Mutating a minibinder against Legionella CheW

The target is the chemotaxis protein CheW from Legionella: MLPKNLTVLHFLLHDTQVCMDLRYIEKILPLPMLEIVPSCPVYFAGLMNLKNKCIPVLDLAICTGLTRNEEYPINIPILLCSDKTHQIGFIVDKVLGLSTIDEKQIEIQEELTSNNSPFLGAVTLETGVSLLLNINWVFALKLTQEISQLSTNHE

The starting design is a 93-residue minibinder: GLTREDFEKIYERLKEVIEEAGVDFEEQDEDKFFIYPDDSEDIDLLLIMIDKSLLSEEDVLDFIEWLKENFPAFRKFEFYVIDEDYLIYLKAQ

Predicted starting complex, target first:
């Protein structure tokens, strides 16, 4: 019997609680020294070298339309994610924990899906609401595709 | 919740477990394990991420038993195997 439950990691983008399907997360690590790439969009934080791979690191808060006016705190978490084709590190402001949710707790927003939104819907928890990230939207960002091509050229 | 002193005990025990498994641990190897949060003084939940190259699953389960014995204020211990890490989730009342 296939499981009907989804395990998600909850985190903050500024004051907004967001969650992501744990299956897309390969590793959680503290922000390392990044290689800065000139002329990139503001949501591009840089490149990290992890196990001899050059991986783009994006500021997920900025990706979703928020701003950042301060330097990153020491050891701010990165979610290393993969969609089978691309690897991307996402800076998040705070990791909150895990929960296992069923389909009844998820309210899909059809309007958000049709608009290619960063969020698929919302998860209702005892403590409040967590927005379910549309990981496909994040992987489809134009810079992500351009950075993937650059990593291929570096071998 | 946990104190800063408790965090340090957990950190040092994890280093000890890794070294006992035969891994030459270096402090500047920042992508090998991560205990989060690392800056709070009153800790209600803790995430421990351990690179799979450091320990066997059996070693991690033994470490979890040590946690249960030494930190009874935690009521929930969850263990997940994700792509590159073992993930331990601890939650207090």
């Amino acid at each position: 019997m296939l499981p009907k439950n989804l395990t998600v990691l909850h985190f903050l983008l500024h004051d907004t609680q967001v969650c992501m399907d744990l299956r897309y997360i390969e590793k959680i690590l503290p922000l390392p020294m990044l290689e800065i790439v000139p002329s990139c969009p503001v949501y591009f934080a840089g490149l990290m070298n992890l196990k001899n791979k050059c991986i783009p690191v994006l500021d997920l808060a900025i990706c979703t339309g928020l701003t950042r006016n301060e330097e990153y705190p020491i050891n701010i978490p990165i979610l290393l994610c993969s969609d089978k084709t691309h690897q991307i590190g996402f800076i998040v402001d705070k990791v909150l924990g895990l929960s296992t949710i069923d389909e009844k707790q998820i309210e899909i927003q059809e309007e958000l899906t049709s608009n290619n939104s960063p969020f698929l819907g919302a998860v209702t928890l005892e403590t409040g609401v967590s927005l379910l990230l549309n990981i496909n939207w994040v992987f489809a960002l134009k810079l992500t595709q351009e950075i993937s091509q650059l990593s291929t050229n570096h071998e | 919740g946990l104190t800063r002193e408790d965090f340090e005990k957990i950190y040092e025990r994890l280093k000890e477990v890794i070294e006992e498994a035969g891994v030459d641990f270096e402090e500047q190897d920042e992508d090998k394990f991560f205990i989060y949060p690392d800056d709070s003084e009153d800790i209600d939940l803790l995430l421990i991420m351990i690179d799979k190259s450091l320990l066997s699953e059996e070693d991690v389960l033994d470490f979890i038993e040590w946690l249960k014995e030494n930190f009874p204020a935690f009521r929930k211990f969850e263990f997940y195997v994700i792509d590159e890490d073992y993930l331990i989730y601890l939650k207090a009342q």

The site on CheW consists mostly of strands. It includes the stretch from Ile25 to Pro30 and another from Lys94 to Leu98, along with Thr7, Leu9, Leu22, Lys51, Asn75 and Pro77. The binder faces it with four strands and nearby loops. All structures and binding outcomes here come from computation, and none from experiment. Each variant is compared with the parent, the best design up to that point.

1. What does Leu47→Asp/Asp51→Glu do on the binder's second strand? The variant scores below the parent. Asp47 touches target Val95, as leucine does, and adds a hydrogen bond to its backbone. Glu51 keeps the salt bridge to target Lys27 but loses the one to target Lys51. The binder shifts, and its Tyr36 comes away from Val95. Placing a charge against nonpolar surface may be costly, though either mutation could be responsible.

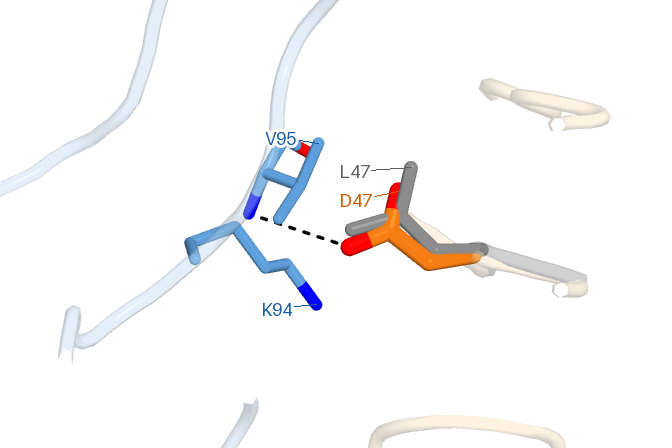
Leu47→Asp near target Lys94 and Val95, with the old binder laid onto the new pose; in the close-ups, old side chains are gray, new ones orange and target residues blue. The close-ups each come from a single predicted structure, whose polar contacts are dashed; the description keeps to bonds found in a majority of the models.

2. How does Tyr36→Phe/Ile82→Asp, in the first and third strands, fare? It scores far below the parent, and the complex cannot be modelled with confidence. In the parent, Tyr36 lies against target Pro77 and Val95 and hydrogen-bonds to the Val95 backbone, while Ile82 meets target Leu22, Ile25 and Glu26. Removing a hydroxyl and putting an acid beside Glu26 are both plausible causes.

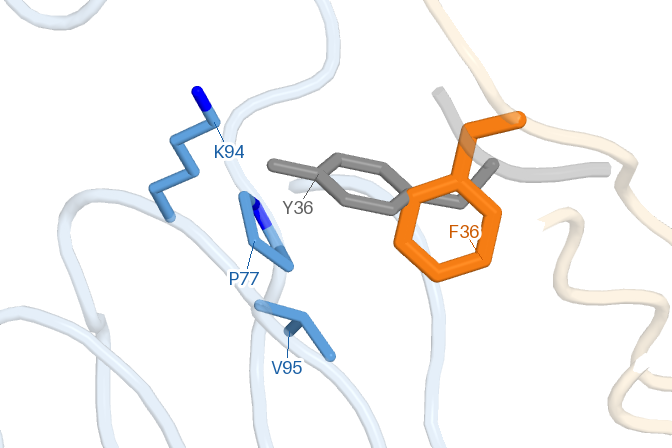
Tyr36→Phe with target Pro77, Lys94 and Val95, the variant laid onto the parent's pose.

3. What about Leu47→Phe in the second strand? This variant scores above the parent. Where leucine reaches only target Val95, phenylalanine spreads across Leu9, Val95, Leu96, Gly97 and Leu98. The broad ring probably buries more of this hydrophobic patch, helped by the room that glycine leaves. Phe47 is carried forward in the new parent.

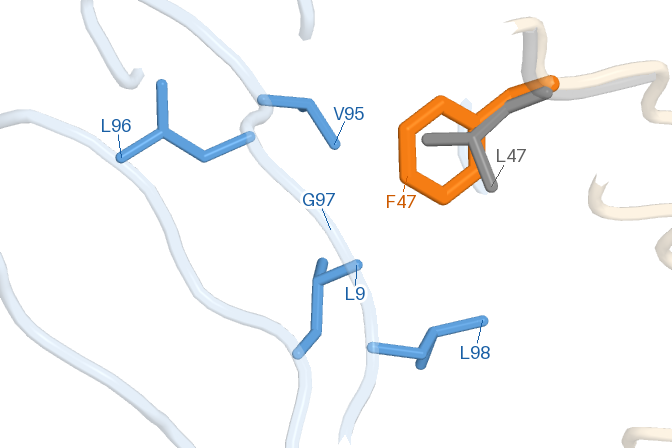
Leu47→Phe with target Leu9, Val95, Leu96, Gly97 and Leu98.

4. Where does Phe33→Ser/Met49→Phe, in the first and second strands, land? Its score is far below the parent's. Binder position 33 has no lasting contact with CheW in either form. Met49 touches only target Ile28, whereas Phe49 also reaches Glu26 and Lys27. The binder moves, however: its Phe34 leaves target Ile28 and Pro30, and its Tyr36 loses the hydrogen bond to Val95. The ring may be too bulky for the original fit.

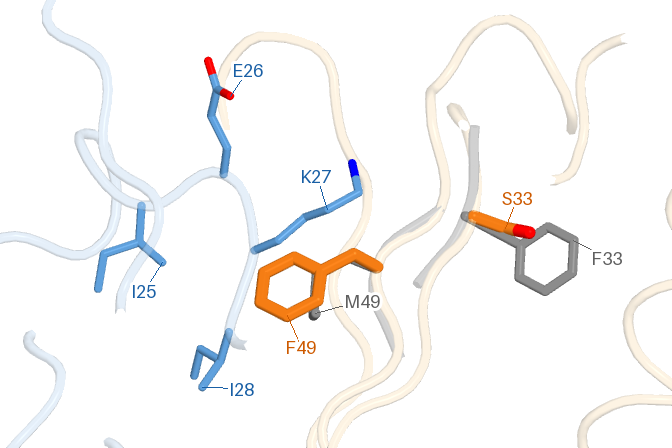
Met49→Phe and Phe33→Ser with target Ile25 to Ile28, the old binder laid onto the new pose.

5. What follows from Phe34→Leu/Leu87→Met, in the first and fourth strands? The pair scores below the parent. Phe34 covers target Ile28, Leu29, Pro30 and Pro77, but Leu34 meets only Lys27. Binder position 87 trades target Leu98 for Leu22. In the altered pose, binder Tyr36 moves onto Ile28, Leu29 and Pro30 and gives up its hydrogen bond to Val95, as though filling the vacated space.

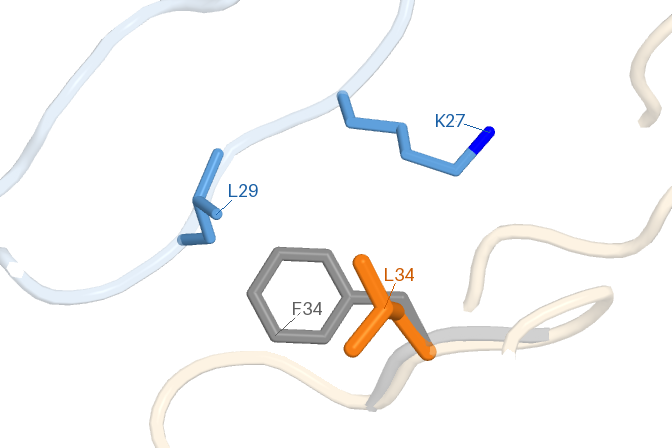
Phe34→Leu with target Lys27 and Leu29, the old binder laid onto the new pose.

6. How does Asp85→Asn, in the fourth strand, compare? It scores far below the parent. Asp85 forms a salt bridge with target Lys27 and a hydrogen bond to the Ile28 backbone; Asn85 merely grazes Glu26. Binder Ile82 and Asp83 also lose contacts along this edge. Since the two side chains are nearly the same size, the negative charge is probably what holds this position in place.

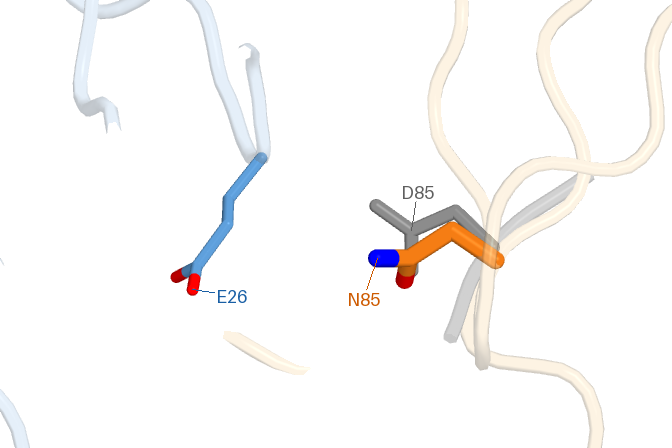
Asp85→Asn beside target Glu26, the old binder laid onto the new pose.

7. What happens with Phe79→Leu/Ile82→Leu in the third strand? The result is a score below the parent's. Neither residue at binder position 79 stays in touch with CheW. Leu82 keeps target Leu22 but misses Ile25 and Glu26, and as the binder shifts, its Asp51 loses the salt bridge to target Lys27. Isoleucine's branching may suit this spot better, although an effect of Leu79 on the fold cannot be excluded.

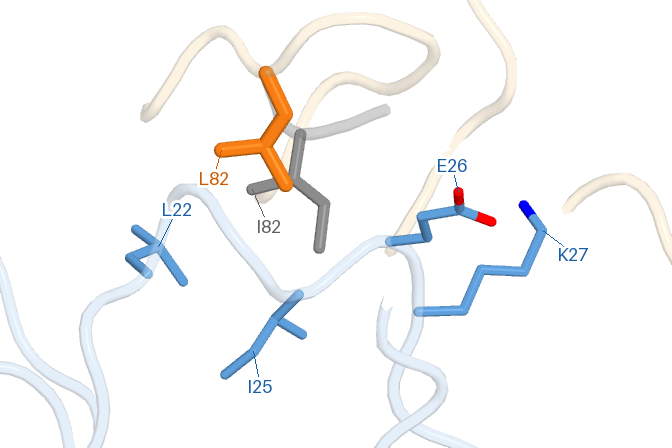
Ile82→Leu with target Leu22, Ile25, Glu26 and Lys27.

8. What does Met49→Phe do by itself? It scores below the parent. The ring again extends from target Ile28 to Glu26 and Lys27, and the binder again moves at the expense of its Phe34 and Tyr36 contacts. This mutation is therefore enough to disturb the pose. The steeper fall in variant 4 suggests an added cost from Ser33, perhaps within the binder's own fold.

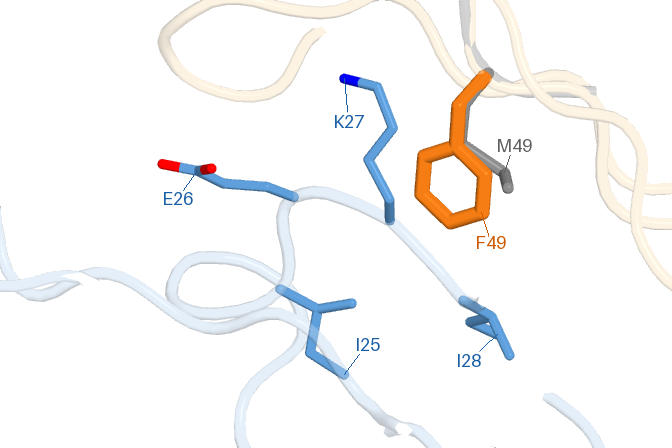
Met49→Phe with target Ile25 to Ile28, the old binder laid onto the new pose.

9. How does the binder take Tyr36→Met/Asp83→Ser, in the first strand and a loop? The variant scores far below the parent. Met36 still rests on target Pro77 and Val95, but the backbone hydrogen bond is gone, as is the bond from binder Asp38 to target Asn75. Ser83 stays against target Glu26 without the like charge, and binder Asp39 gains a salt bridge to target Lys94. Losing tyrosine is the likelier cause, but it is not tested alone.

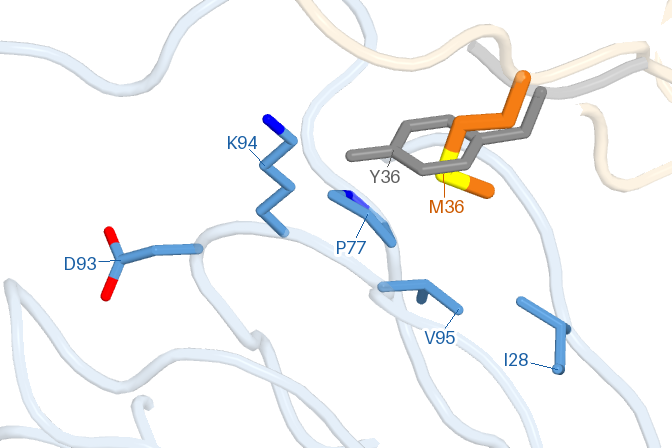
Tyr36→Met with target Ile28, Pro77, Asp93, Lys94 and Val95.

10. What comes of Met49→Trp/Glu84→Asp, in the second strand and a loop? This combination scores below the parent. Trp49 spans target Glu26, Lys27 and Ile28 and hydrogen-bonds to the Glu26 backbone. Glu84 pairs backbone to backbone with Glu26 and forms a salt bridge with target Lys51, whereas the shorter Asp84 holds no stable contact. The pose changes too, and binder Tyr36 and Asp38 lose their hydrogen bonds.

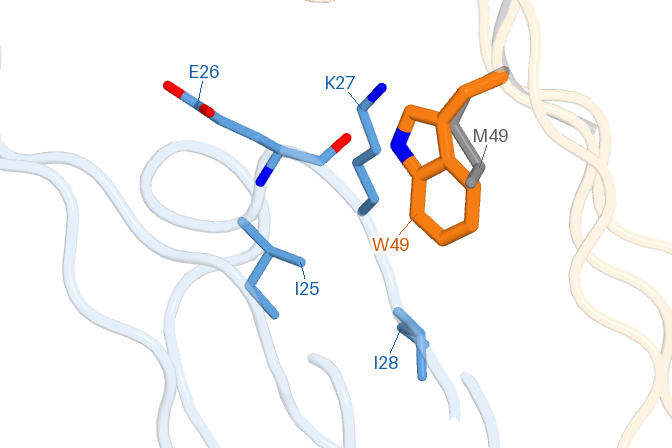
Met49→Trp with target Ile25 to Ile28, the old binder laid onto the new pose.

11. What is the effect of Phe34→Ile in the first strand? It scores far below the parent. Isoleucine touches only target Lys27, abandoning the four nonpolar residues under the ring. The binder slides, breaking the hydrogen bonds from its Tyr36 and Asp38. Hydrophobicity alone seems insufficient here; the ring's breadth probably matters.

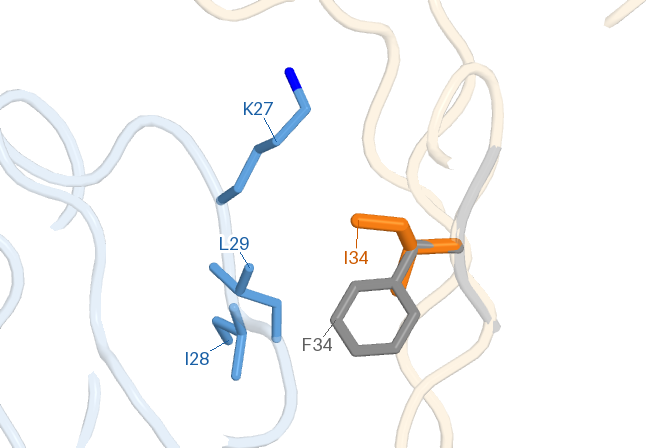
Phe34→Ile with target Lys27, Ile28 and Leu29, the old binder laid onto the new pose.

12. And Met49→Trp alone? Its score falls below the parent's. Tryptophan makes the same contacts as in variant 10, including the bond to the target Glu26 backbone, but binder Phe34 is displaced from Ile28 and Pro30, and Tyr36 loses its bond to Val95. Both aromatics tried at position 49 thus gain local contacts while apparently prying apart more valuable ones.

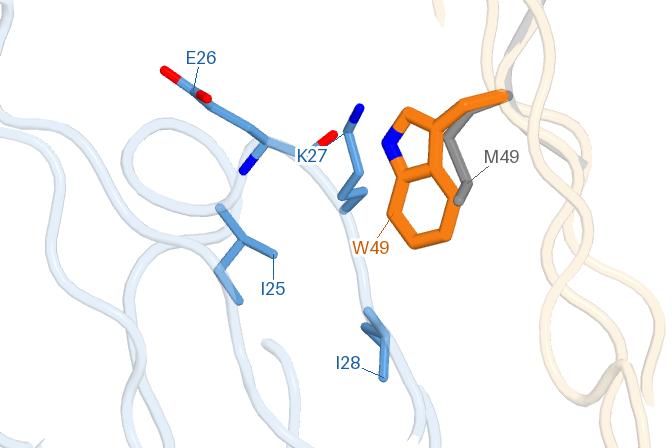
Met49→Trp with target Ile25 to Ile28, the old binder laid onto the new pose.

13. How does Phe34→Leu perform on its own? The variant scores far below the parent. Of the ring's target partners, leucine retains only Leu29. The binder shifts, with Tyr36 leaving target Val95 for Ile28 and Leu29. As with isoleucine, the side chain seems too small for the patch. The milder drop in variant 5 suggests that Met87 offsets some of the loss, though the contacts do not show how.

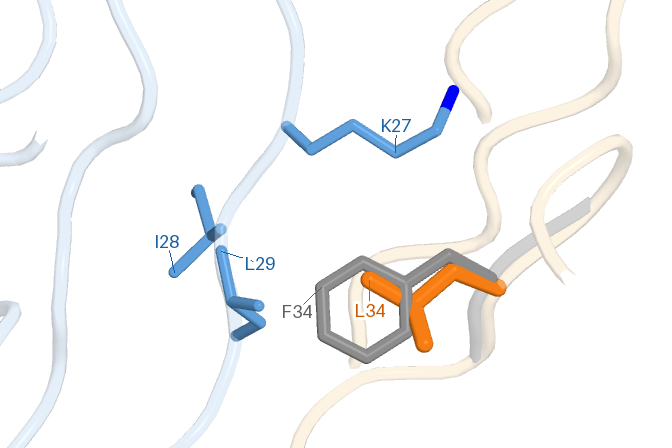
Phe34→Leu with target Lys27, Ile28 and Leu29, the old binder laid onto the new pose.

14. What does Tyr80→Trp bring to the third strand? A score far below the parent's. Tryptophan keeps target Thr7 and Leu98 but loses Leu22. Farther away, binder Tyr36 loses its hydrogen bond, Phe47 lets go of target Leu96, and Asp51 parts from target Lys51. The larger ring may fit poorly enough to strain the rest of the interface.

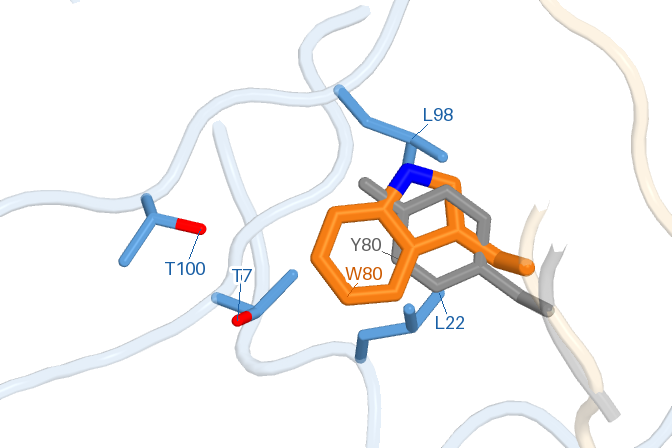
Tyr80→Trp with target Thr7, Leu22, Leu98 and Thr100.

15. Where does Phe34→Tyr rank? It scores below the parent, though by less than leucine or isoleucine alone. The ring still covers target Ile28, Leu29 and Pro30, but no longer Pro77, and binder Asp38 loses its bond to target Asn75. Keeping the ring seems to preserve most of the fit, while the hydroxyl may be awkward in these nonpolar surroundings.

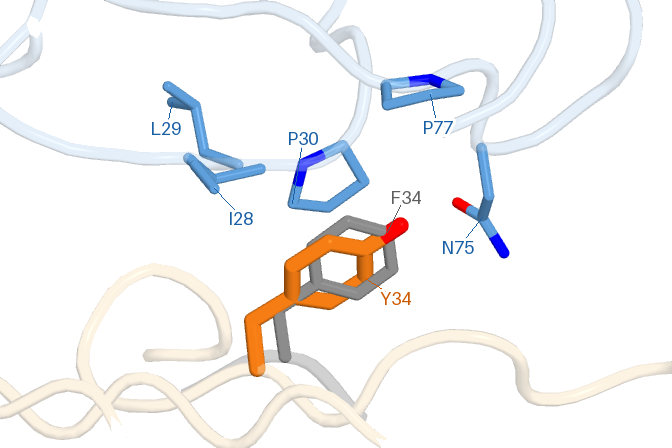
Phe34→Tyr with target Ile28, Leu29, Pro30, Asn75 and Pro77.

16. What do the loop mutations Glu30→Tyr/Asp38→Tyr do? They score about level with the parent, which stays in place. Binder Glu30 has no regular partner on CheW, whereas Tyr30 reaches target Leu29, Pro32 and Leu50 and hydrogen-bonds to the target Asn49 backbone. Tyr38 leans on target Asn75 in place of a hydrogen bond. The two effects may cancel, or both may be small.

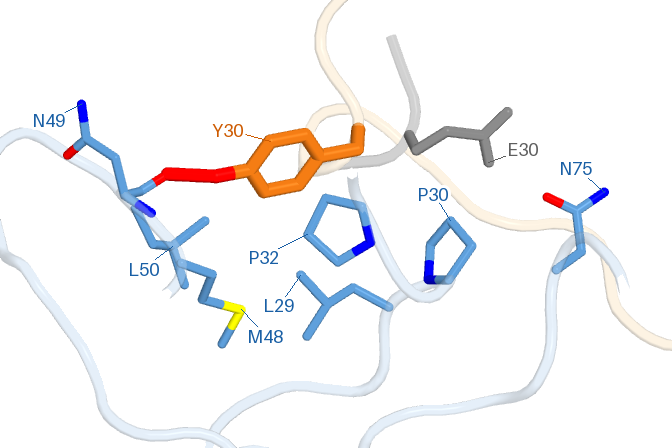
Glu30→Tyr with target Leu29, Pro30, Pro32, Met48, Asn49, Leu50 and Asn75.

17. What happens with Phe47→Ala in the second strand? The score drops far below the parent's, and no reliable bound arrangement emerges. A methyl group presumably cannot replace the ring across target Leu9 and Val95 to Leu98. Together with variant 3, this points to binder position 47 as a hydrophobic anchor.

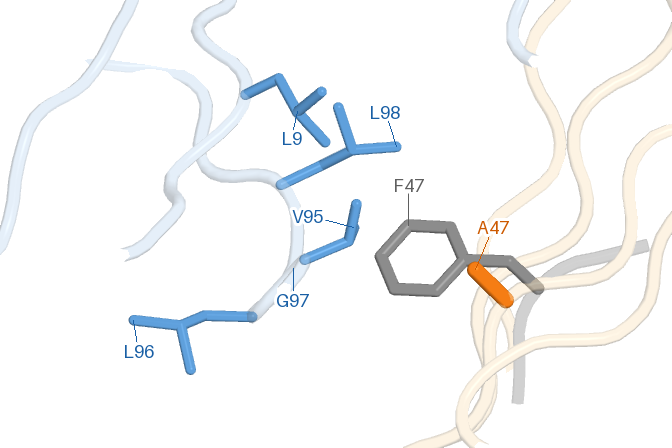
Phe47→Ala with target Leu9, Val95, Leu96, Gly97 and Leu98.

18. How does Leu45→Met/Asp83→Glu, in the second strand and a loop, turn out? It scores above the parent and replaces it. In the parent, Leu45 only brushes target Leu96, while Met45 settles against it. Glu83 still touches target Glu26, but the two charges are no longer close, perhaps because the longer side chain can turn away. Better packing and less repulsion could both contribute; neither mutation is tested separately.

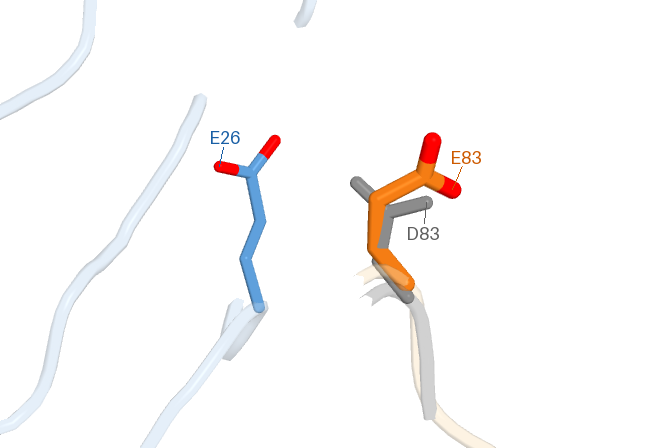
Asp83→Glu beside target Glu26.

Variant 18 is the best design overall. It carries Leu45→Met/Leu47→Phe/Asp83→Glu, scores above the start and has a confidently predicted interface.

Its sequence is: GLTREDFEKIYERLKEVIEEAGVDFEEQDEDKFFIYPDDSEDIDMLFIMIDKSLLSEEDVLDFIEWLKENFPAFRKFEFYVIEEDYLIYLKAQ

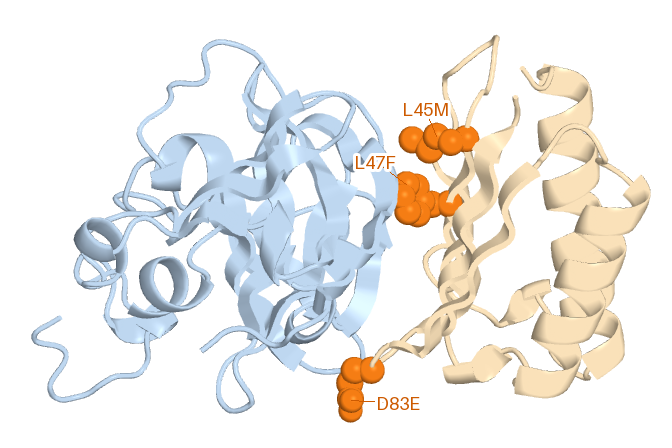
The final complex, with the target pale blue, the binder pale orange and the side chains that differ from the start as orange spheres.

The predictions favor a binder that covers CheW's nonpolar patches with well-fitted rings. Phenylalanine suits binder position 47, over target Leu9 and Val95 to Leu98, and position 34, over Ile28 to Pro30. Tyrosine suits position 80, against target Thr7, Leu22 and Leu98. It also appears valuable at position 36, whose hydrogen bond to the target Val95 backbone disappears in many lower-scoring variants. Methionine is preferred to an aromatic at binder position 49.

Along the polar edge, the predictions favor aspartate at binder position 85, facing target Lys27. The best design also keeps Asp51 and Glu84 near the target's lysines, retains Ile82 and adds Met45 and Glu83, although the evidence for these comes only from paired mutations.

The changes to avoid are shrinking the rings at binder positions 34 and 47, enlarging the side chains at 49 and 80, and neutralizing Asp85. Extra contacts are not predicted to help when they push the binder off its existing anchors.